Nanobody mutations against a Rhodobacterales lumazine-binding protein

The target is a lumazine-binding protein from Rhodobacterales, possibly one domain of it: MRTSDDIAIRETIDRYVEGMRTADVALLRSAFHEHANMFGDFGDELMAAPIETLFDWASAELEPGATGADHRVEIGDIEIAGGVALARVHERGFFGGNAREFLTLVRSDEGWRISSKSWATVG

Starting nanobody (VHH), numbered sequentially along the chain: QVQLQESGGGLVQPGGSLRLSCAASGFTFSRSSMNWVRQAPEKGLEWVSAILHNGSLTYYKDSVKGRFTVSRDNAKNTLYLQMNSLKPEDAAQYYCAKGYIFFRGRIDYRGQGTQVTVSS

Co-folded model of the target and the binder:
């Protein structure tokens, strides 16, 4: 049985996914805390940036459908401790590749928001 | 319609420097992340560096970090790669590429390339 927080967290992650799929920067932004950050592992380089960089990139460069027609997202078990949470996400067919993501989330006055997004591209 | 024209390659001694340029047309350069990739003989294509559309974020392959600097001039639709402390393993055909900074395995377009040769 999923709790109301589990459902709300999944809805937050769904807003991130839909924002990416439709290039809806406002929707994408609504999934994240204002102080969120991101870390991407590309094997021989670690990318690190405040999440605002993702929104700036999306606004300038992202087109609807660019994630790919085969983009599929699996949200694993969500671990909740009071006002903080951890989620594991798998994105397949994501810009022609696959990503394994670890998200942290926080509860705020505006609902649950992603506070950290760490990902690696996988085979 | 997308056109990317690399220049500035040549022959250099180990430890030397080269500056590559890439003239871009046929797309909105200032709204596109750009990449440098390279290919040595009998090797696959190797990602080297990327830069965000406005230049505020740059990334480098570990083996070139500290030696190479990517930059762009959006007013001139030009991408640059400053290569210092060149090593024999840097010898390759270098390509300017339009792709995605966060999804660097996807290259939509690249130019014809410019040759960098490093010999003792």

All structures and binding effects here are computed predictions that only experiments could confirm.

The first candidate, F103Y/G105N in CDR3, is predicted to bind more tightly than the starting design. Y103 keeps the old ring's contacts with the target's aromatic W57, F94 and F95 and also reaches M20. Where glycine made no steady contact, N105 rests against target G96. Binder Y100 also settles against target W57 and E61, and binder Y59 hydrogen-bonds to the backbone of target A48. Broader packing probably helps, and the pair is carried forward as the reference, the best design so far.

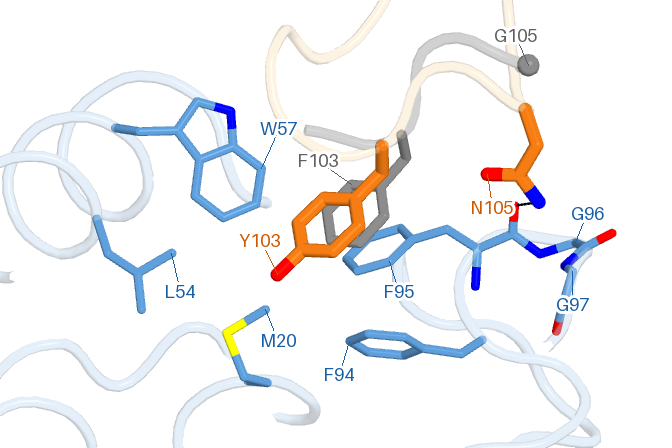
F103Y/G105N near target M20, W57, F94, F95 and G96, with old side chains gray, new ones orange and target residues blue. In every panel, a dashed line is a polar contact in that particular model; the text follows the consensus of the predictions, so the two can differ.

R104F, also in CDR3, ranks far lower and is dropped. Both side chains lie against target F42. Elsewhere, binder Y59 loses its hydrogen bond to target A48, while binder K65 gains a salt bridge with target E45. A nonpolar ring may be a poor neighbor for the target's acidic D44 and E45, although the contacts do not explain so large a penalty.

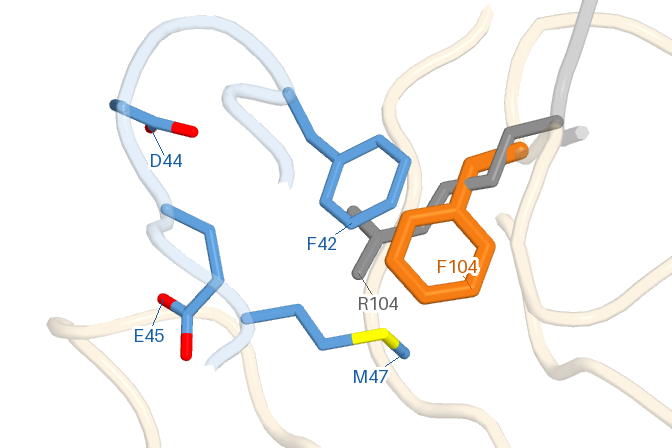
R104F beside target F42, D44, E45 and M47.

For L52I in CDR2 the predicted effect is negative, so leucine stays. Either isomer touches W57 on a target helix, and no contact is gained or lost. Isoleucine branches closer to the backbone and may fit less comfortably against the indole ring.

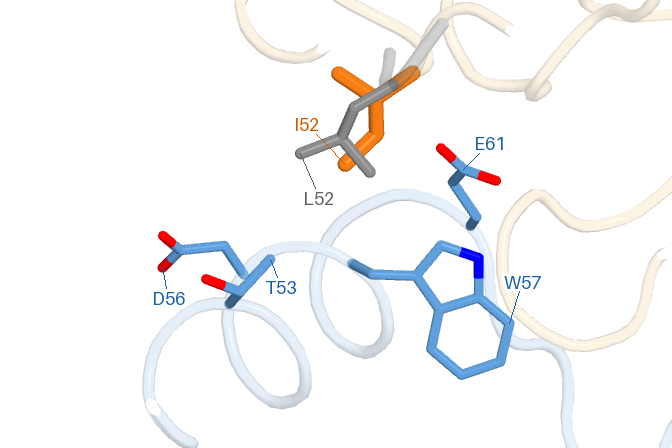
L52I with target T53, D56, W57 and E61.

R31K/H53G/Y100N, with a mutation in each CDR, is predicted to bind more weakly and is not kept. K31 trades arginine's hydrogen bonds to the target backbone at S59 and A60 for a salt bridge with E63. G53 retains a backbone bond to target E61 but gives up histidine's packing and its bond to D56. N100 touches only target W57, whereas tyrosine also reached E61, A66 and F95. Any of these losses could contribute.

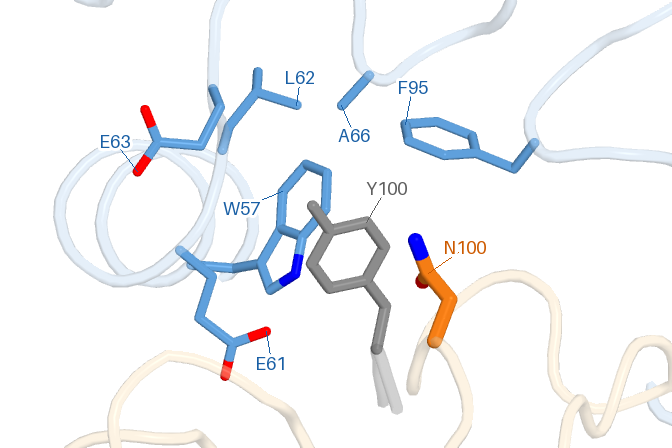
Y100N near target W57, E61, A66 and F95.

R104E ranks lower, leaving the reference as it is. Glutamate still leans on target F42, and the other contacts are unchanged. A negative charge near target D44 and E45 is a plausible cost. Neutral phenylalanine fares worse still, however, so charge alone cannot explain this position, and a flexible, polar side chain may matter too.

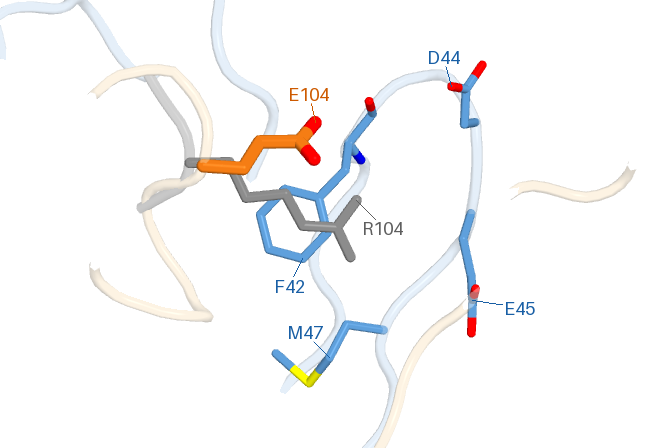
R104E beside target F42, D44 and E45.

With Y59H in CDR2, the nanobody is more likely to bind, by the model. Histidine keeps tyrosine's contacts with target E45 and M47, adds L46, and hydrogen-bonds to the backbone of L46 instead of A48. The shorter side chain seems to fit this target strand better, even though binder R106 loses touch with target F95. This candidate becomes the reference.

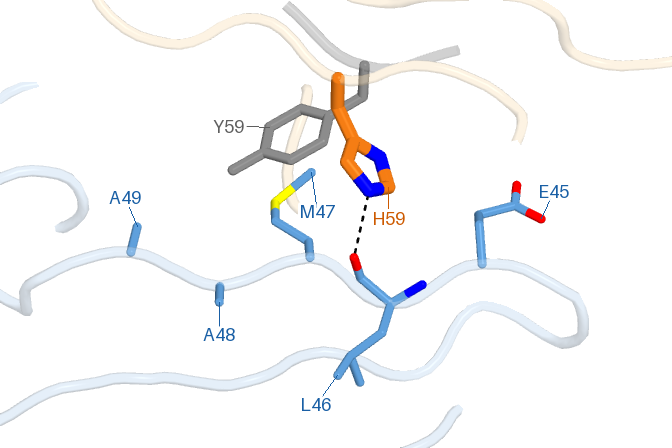
Y59H alongside target E45, L46, M47 and A48.

R31Y/I101V/Y103H has a negative predicted effect and is set aside. In CDR1, Y31 only grazes target A60 and E61, lacking arginine's hydrogen bond to the A60 backbone. In CDR3, V101 is as loosely engaged as isoleucine was, and H103 stays among the target's aromatic rings but no longer reaches M20. The losses at binder positions 31 and 103 may outweigh a new salt bridge from R104 to target D44.

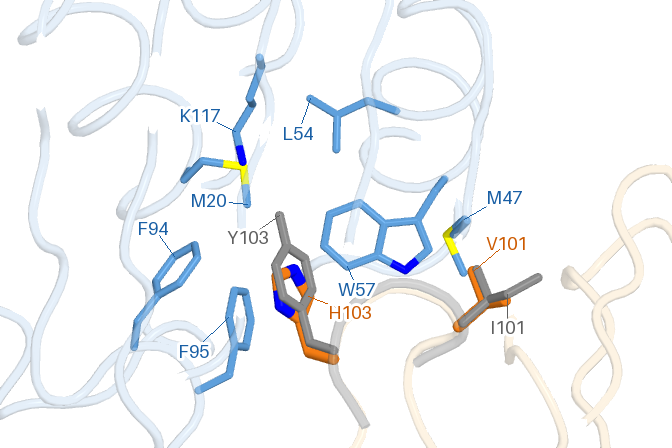
I101V/Y103H among target M20, M47, W57, F94 and F95.

By the model, H53R/H59Y/R104L is far less likely to bind, and it is discarded. It cannot be placed reliably on the target, so its contacts are unknown. In the reference, H53 sits against target A60 and E61, H59 bonds to target L46, and R104 pairs with target E45. Disturbing the helix and the acidic loop together may be too much.

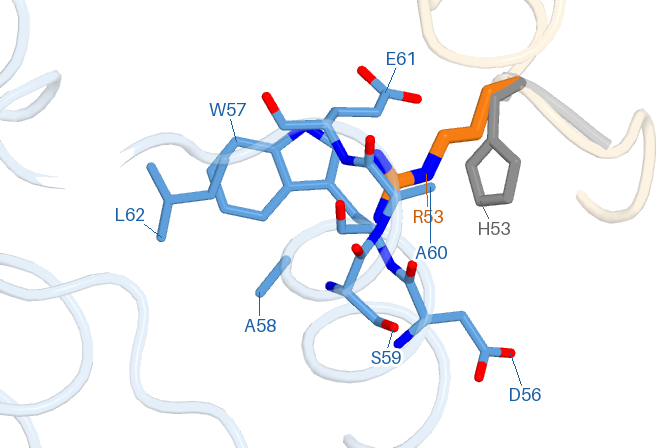
H53R, laid onto the earlier design's pose, near target D56, A60 and E61.

L52F/L57Q/Y100A ranks far below the reference and is not adopted. CDR2 gains contacts, as F52 reaches target T53 as well as W57, and Q57 adds a hydrogen bond to T53. In CDR3, however, A100 loses tyrosine's hold on target W57, E61 and F95. The backbone bond from binder H53 to target E61 also goes. Lost packing or a CDR2 displaced by the larger ring could be responsible.

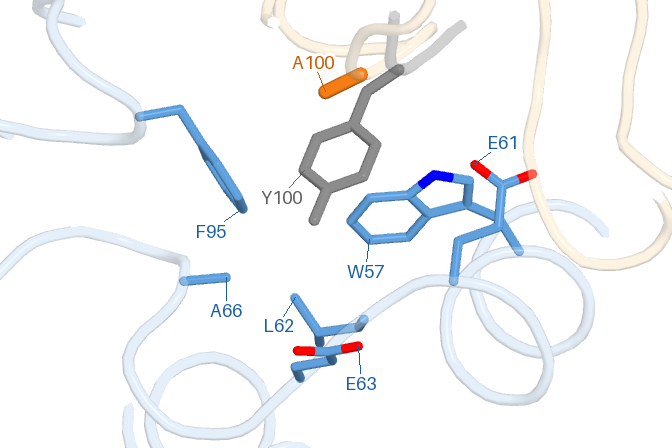
Y100A near target W57, E61 and F95.

Weaker binding is predicted for S32K/Y100R, so the reference stands. K32 in CDR1 only brushes target E61, as serine did, and R100 keeps target W57 and F95 but loses E61. Neither new positive charge forms a salt bridge with that glutamate. Binder R104 also loses its pairing with target E45, and new contacts from binder Y103 to target K117 and W119 apparently do not compensate.

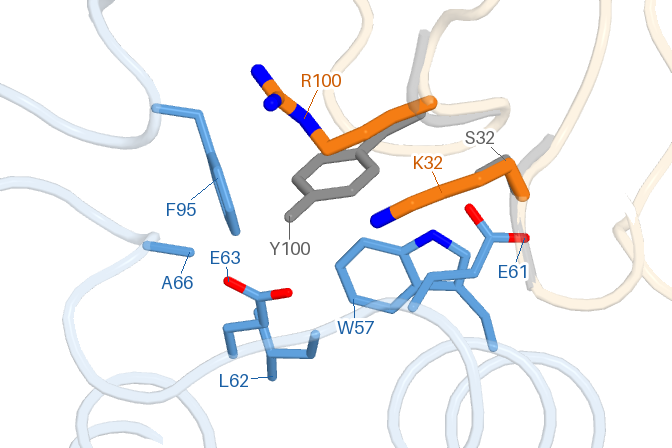
S32K/Y100R with target W57, E61, E63 and F95.

The predicted effect of R31I/H53M is strongly negative, and neither mutation is kept. No trustworthy binding arrangement emerges. Binder R31 and H53 hydrogen-bond to the target helix backbone at A60 and D56, respectively. Hydrophobic replacements cannot donate such bonds, which may explain the result.

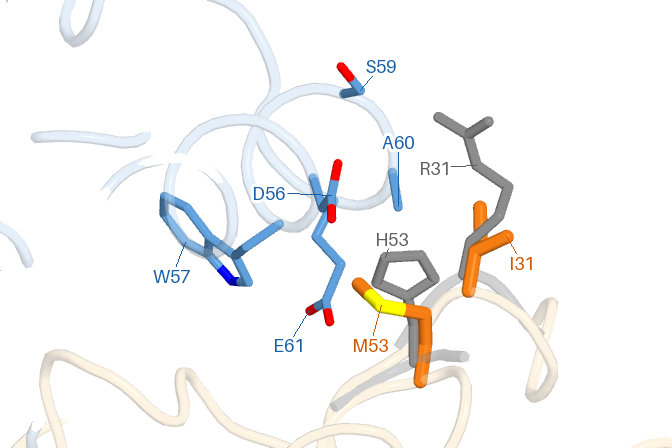
R31I/H53M by target D56, S59, A60 and E61.

Y103F, a return to the starting residue, ranks lower, so tyrosine stays. Phenylalanine touches the same target residues, M20, W57, F94 and F95, but binder Y100 loses target E61 and binder N105 loses target G96. This single mutation isolates a benefit from the hydroxyl group, perhaps through the way it seats the rest of CDR3.

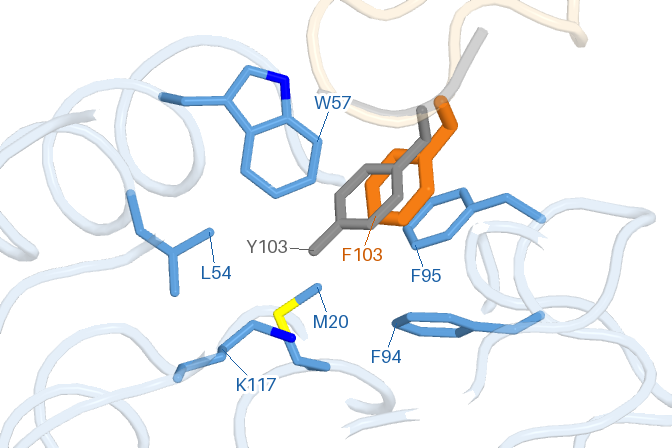
Y103F among target M20, W57, F94, F95 and K117.

S33F/Y103F is predicted to bind far more weakly and is dropped. Since Y103F alone costs less, the CDR1 mutation appears to add to the penalty. F33 meets target W57 and keeps a backbone bond to E61, but serine's side-chain bond to that glutamate is gone. Binder H53 and Y100 lose their E61 contacts too, suggesting that the bulky ring disrupts the site holding it.

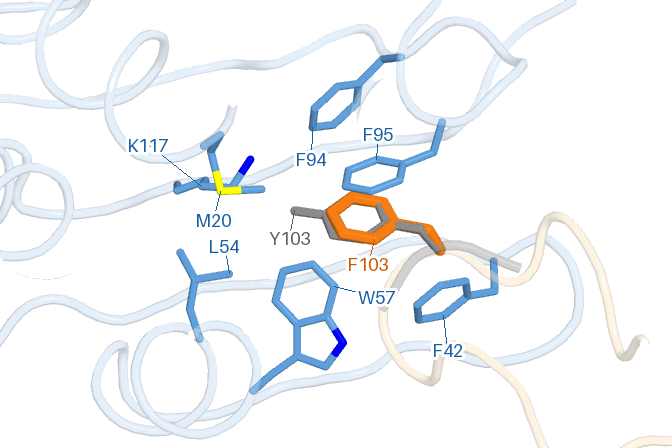
Y103F, from S33F/Y103F, with target M20, W57, F94 and F95.

H53A/Y103L ranks much lower, and the reference is unchanged. A53 still touches target E61 but loses D56 and A60. L103 keeps target F94 and F95 but falls short of M20 and W57, while binder Y100 separates from target W57 and E61. Together the smaller side chains seem to loosen the grip on the helix, despite a new salt bridge from binder R31 to target E63.

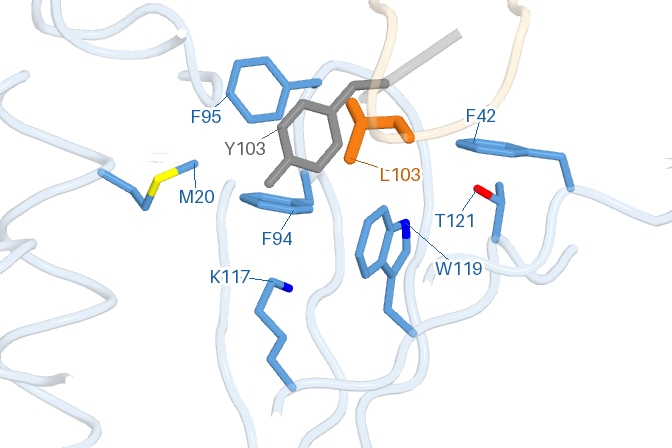
Y103L near target M20, F94, F95 and W119.

R31N/L52Y makes binding far less likely, by the model, and is set aside. N31 loses arginine's hydrogen bond to target A60 and hardly reaches the surface. Y52 adds hydrogen bonds to target T53, D56 and W57, yet binder H53 loses its backbone bond to target E61 and binder L57 leaves target T53. As in the candidate containing L52F, a ring here may gain contacts at its neighbors' expense.

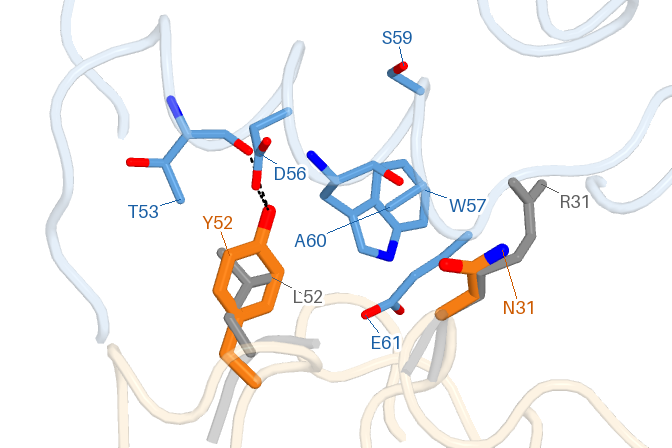
R31N/L52Y along target T53, D56, W57, A60 and E61.

On its own, S33Q has a large negative predicted effect, so serine is retained. The mutant has no dependable placement on the target. Serine binds target E61 through both backbone and hydroxyl, and glutamine, although polar, is probably too long for that geometry. Together with S33F, this points to a tight limit on size.

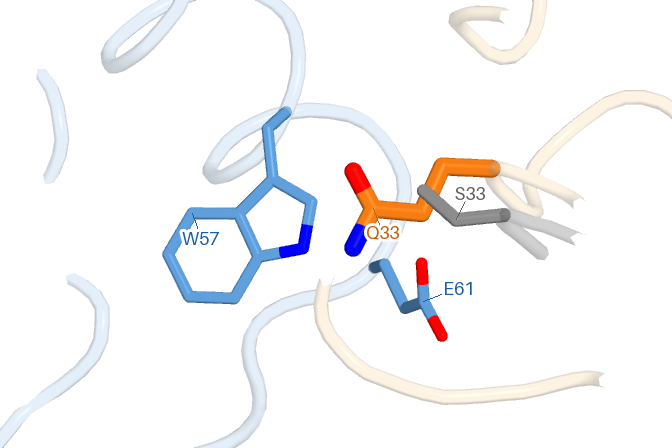
S33Q next to target W57 and E61.

Much weaker binding is expected for L52H/H53R/N105T, which is discarded. The mutations replace leucine against target W57, histidine against A60 and E61, and asparagine against F95 and G96. The modelled complex is too uncertain to show which matters most, though every candidate replacing binder H53 so far ranks lower.

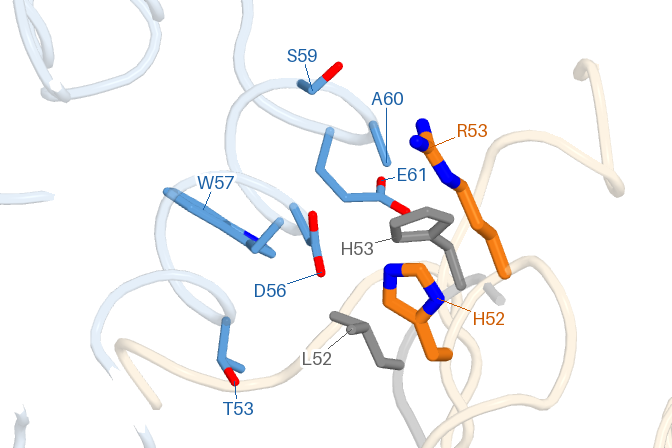
L52H/H53R near target D56, W57, A60 and E61.

H59R/Y100N/N105F ranks higher and becomes the reference. R59 gives up histidine's bond to target L46 but reaches F42 and forms a salt bridge with E45, a good charge match for the acidic loop. F105 exchanges a hydrogen bond to target F95 for broad contact with F95, G96, G97 and T121. Framework K61 and D62 also close in on target D44. These gains seem to outweigh N100 keeping only target W57 and Y103 losing target M20 and W57. No mutation can be credited alone, and Y100N also appears in a lower-ranking candidate.

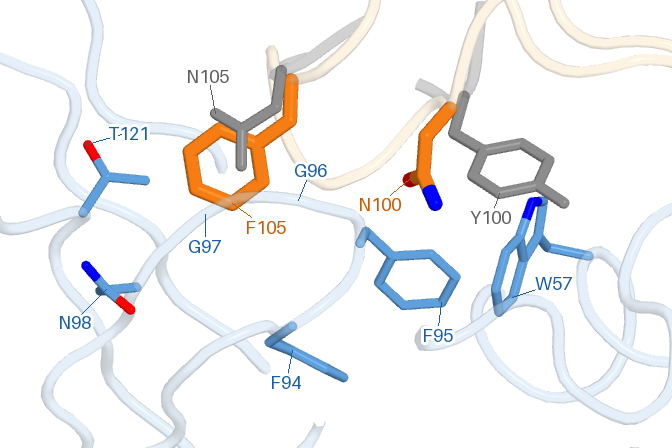
Y100N/N105F with target W57, F95, G96, G97 and T121.

The best design overall carries Y59R/Y100N/F103Y/G105F and ranks far higher than the start: QVQLQESGGGLVQPGGSLRLSCAASGFTFSRSSMNWVRQAPEKGLEWVSAILHNGSLTRYKDSVKGRFTVSRDNAKNTLYLQMNSLKPEDAAQYYCAKGNIFYRFRIDYRGQGTQVTVSS

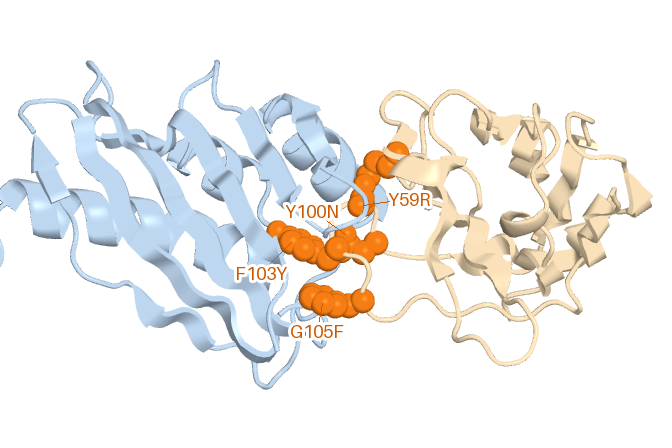
The final complex, with the target pale blue, the binder pale orange and side chains that differ from the start as orange spheres.

The predictions favor a binder that matches three parts of this target. Along the helix from T53 to E61, they favor a small hydrogen-bonding serine at binder position 33 and leucine at 52. Binder R31 and H53, which bond to the helix backbone, also appear worth keeping, although they are only ever changed alongside other residues.

On the target's hydrophobic surface around W57, F94 and F95, the predictions favor aromatic CDR3 residues. Binder F102, never varied, lies against target M38, M47, L54 and W57. Tyrosine is preferred to phenylalanine at binder position 103 and bonds to target K117 in the final design. Phenylalanine at 105 covers the target's G96 and G97, and in that combination position 100 need not be aromatic.

At the target's acidic D44 and E45, the favored design presents positive charge through R59, K61 and R104. The predictions argue against replacing binder R104 with a hydrophobic or acidic residue, enlarging S33, putting isoleucine or a ring at 52, and adding contacts at the cost of the hydrogen bonds to target E61.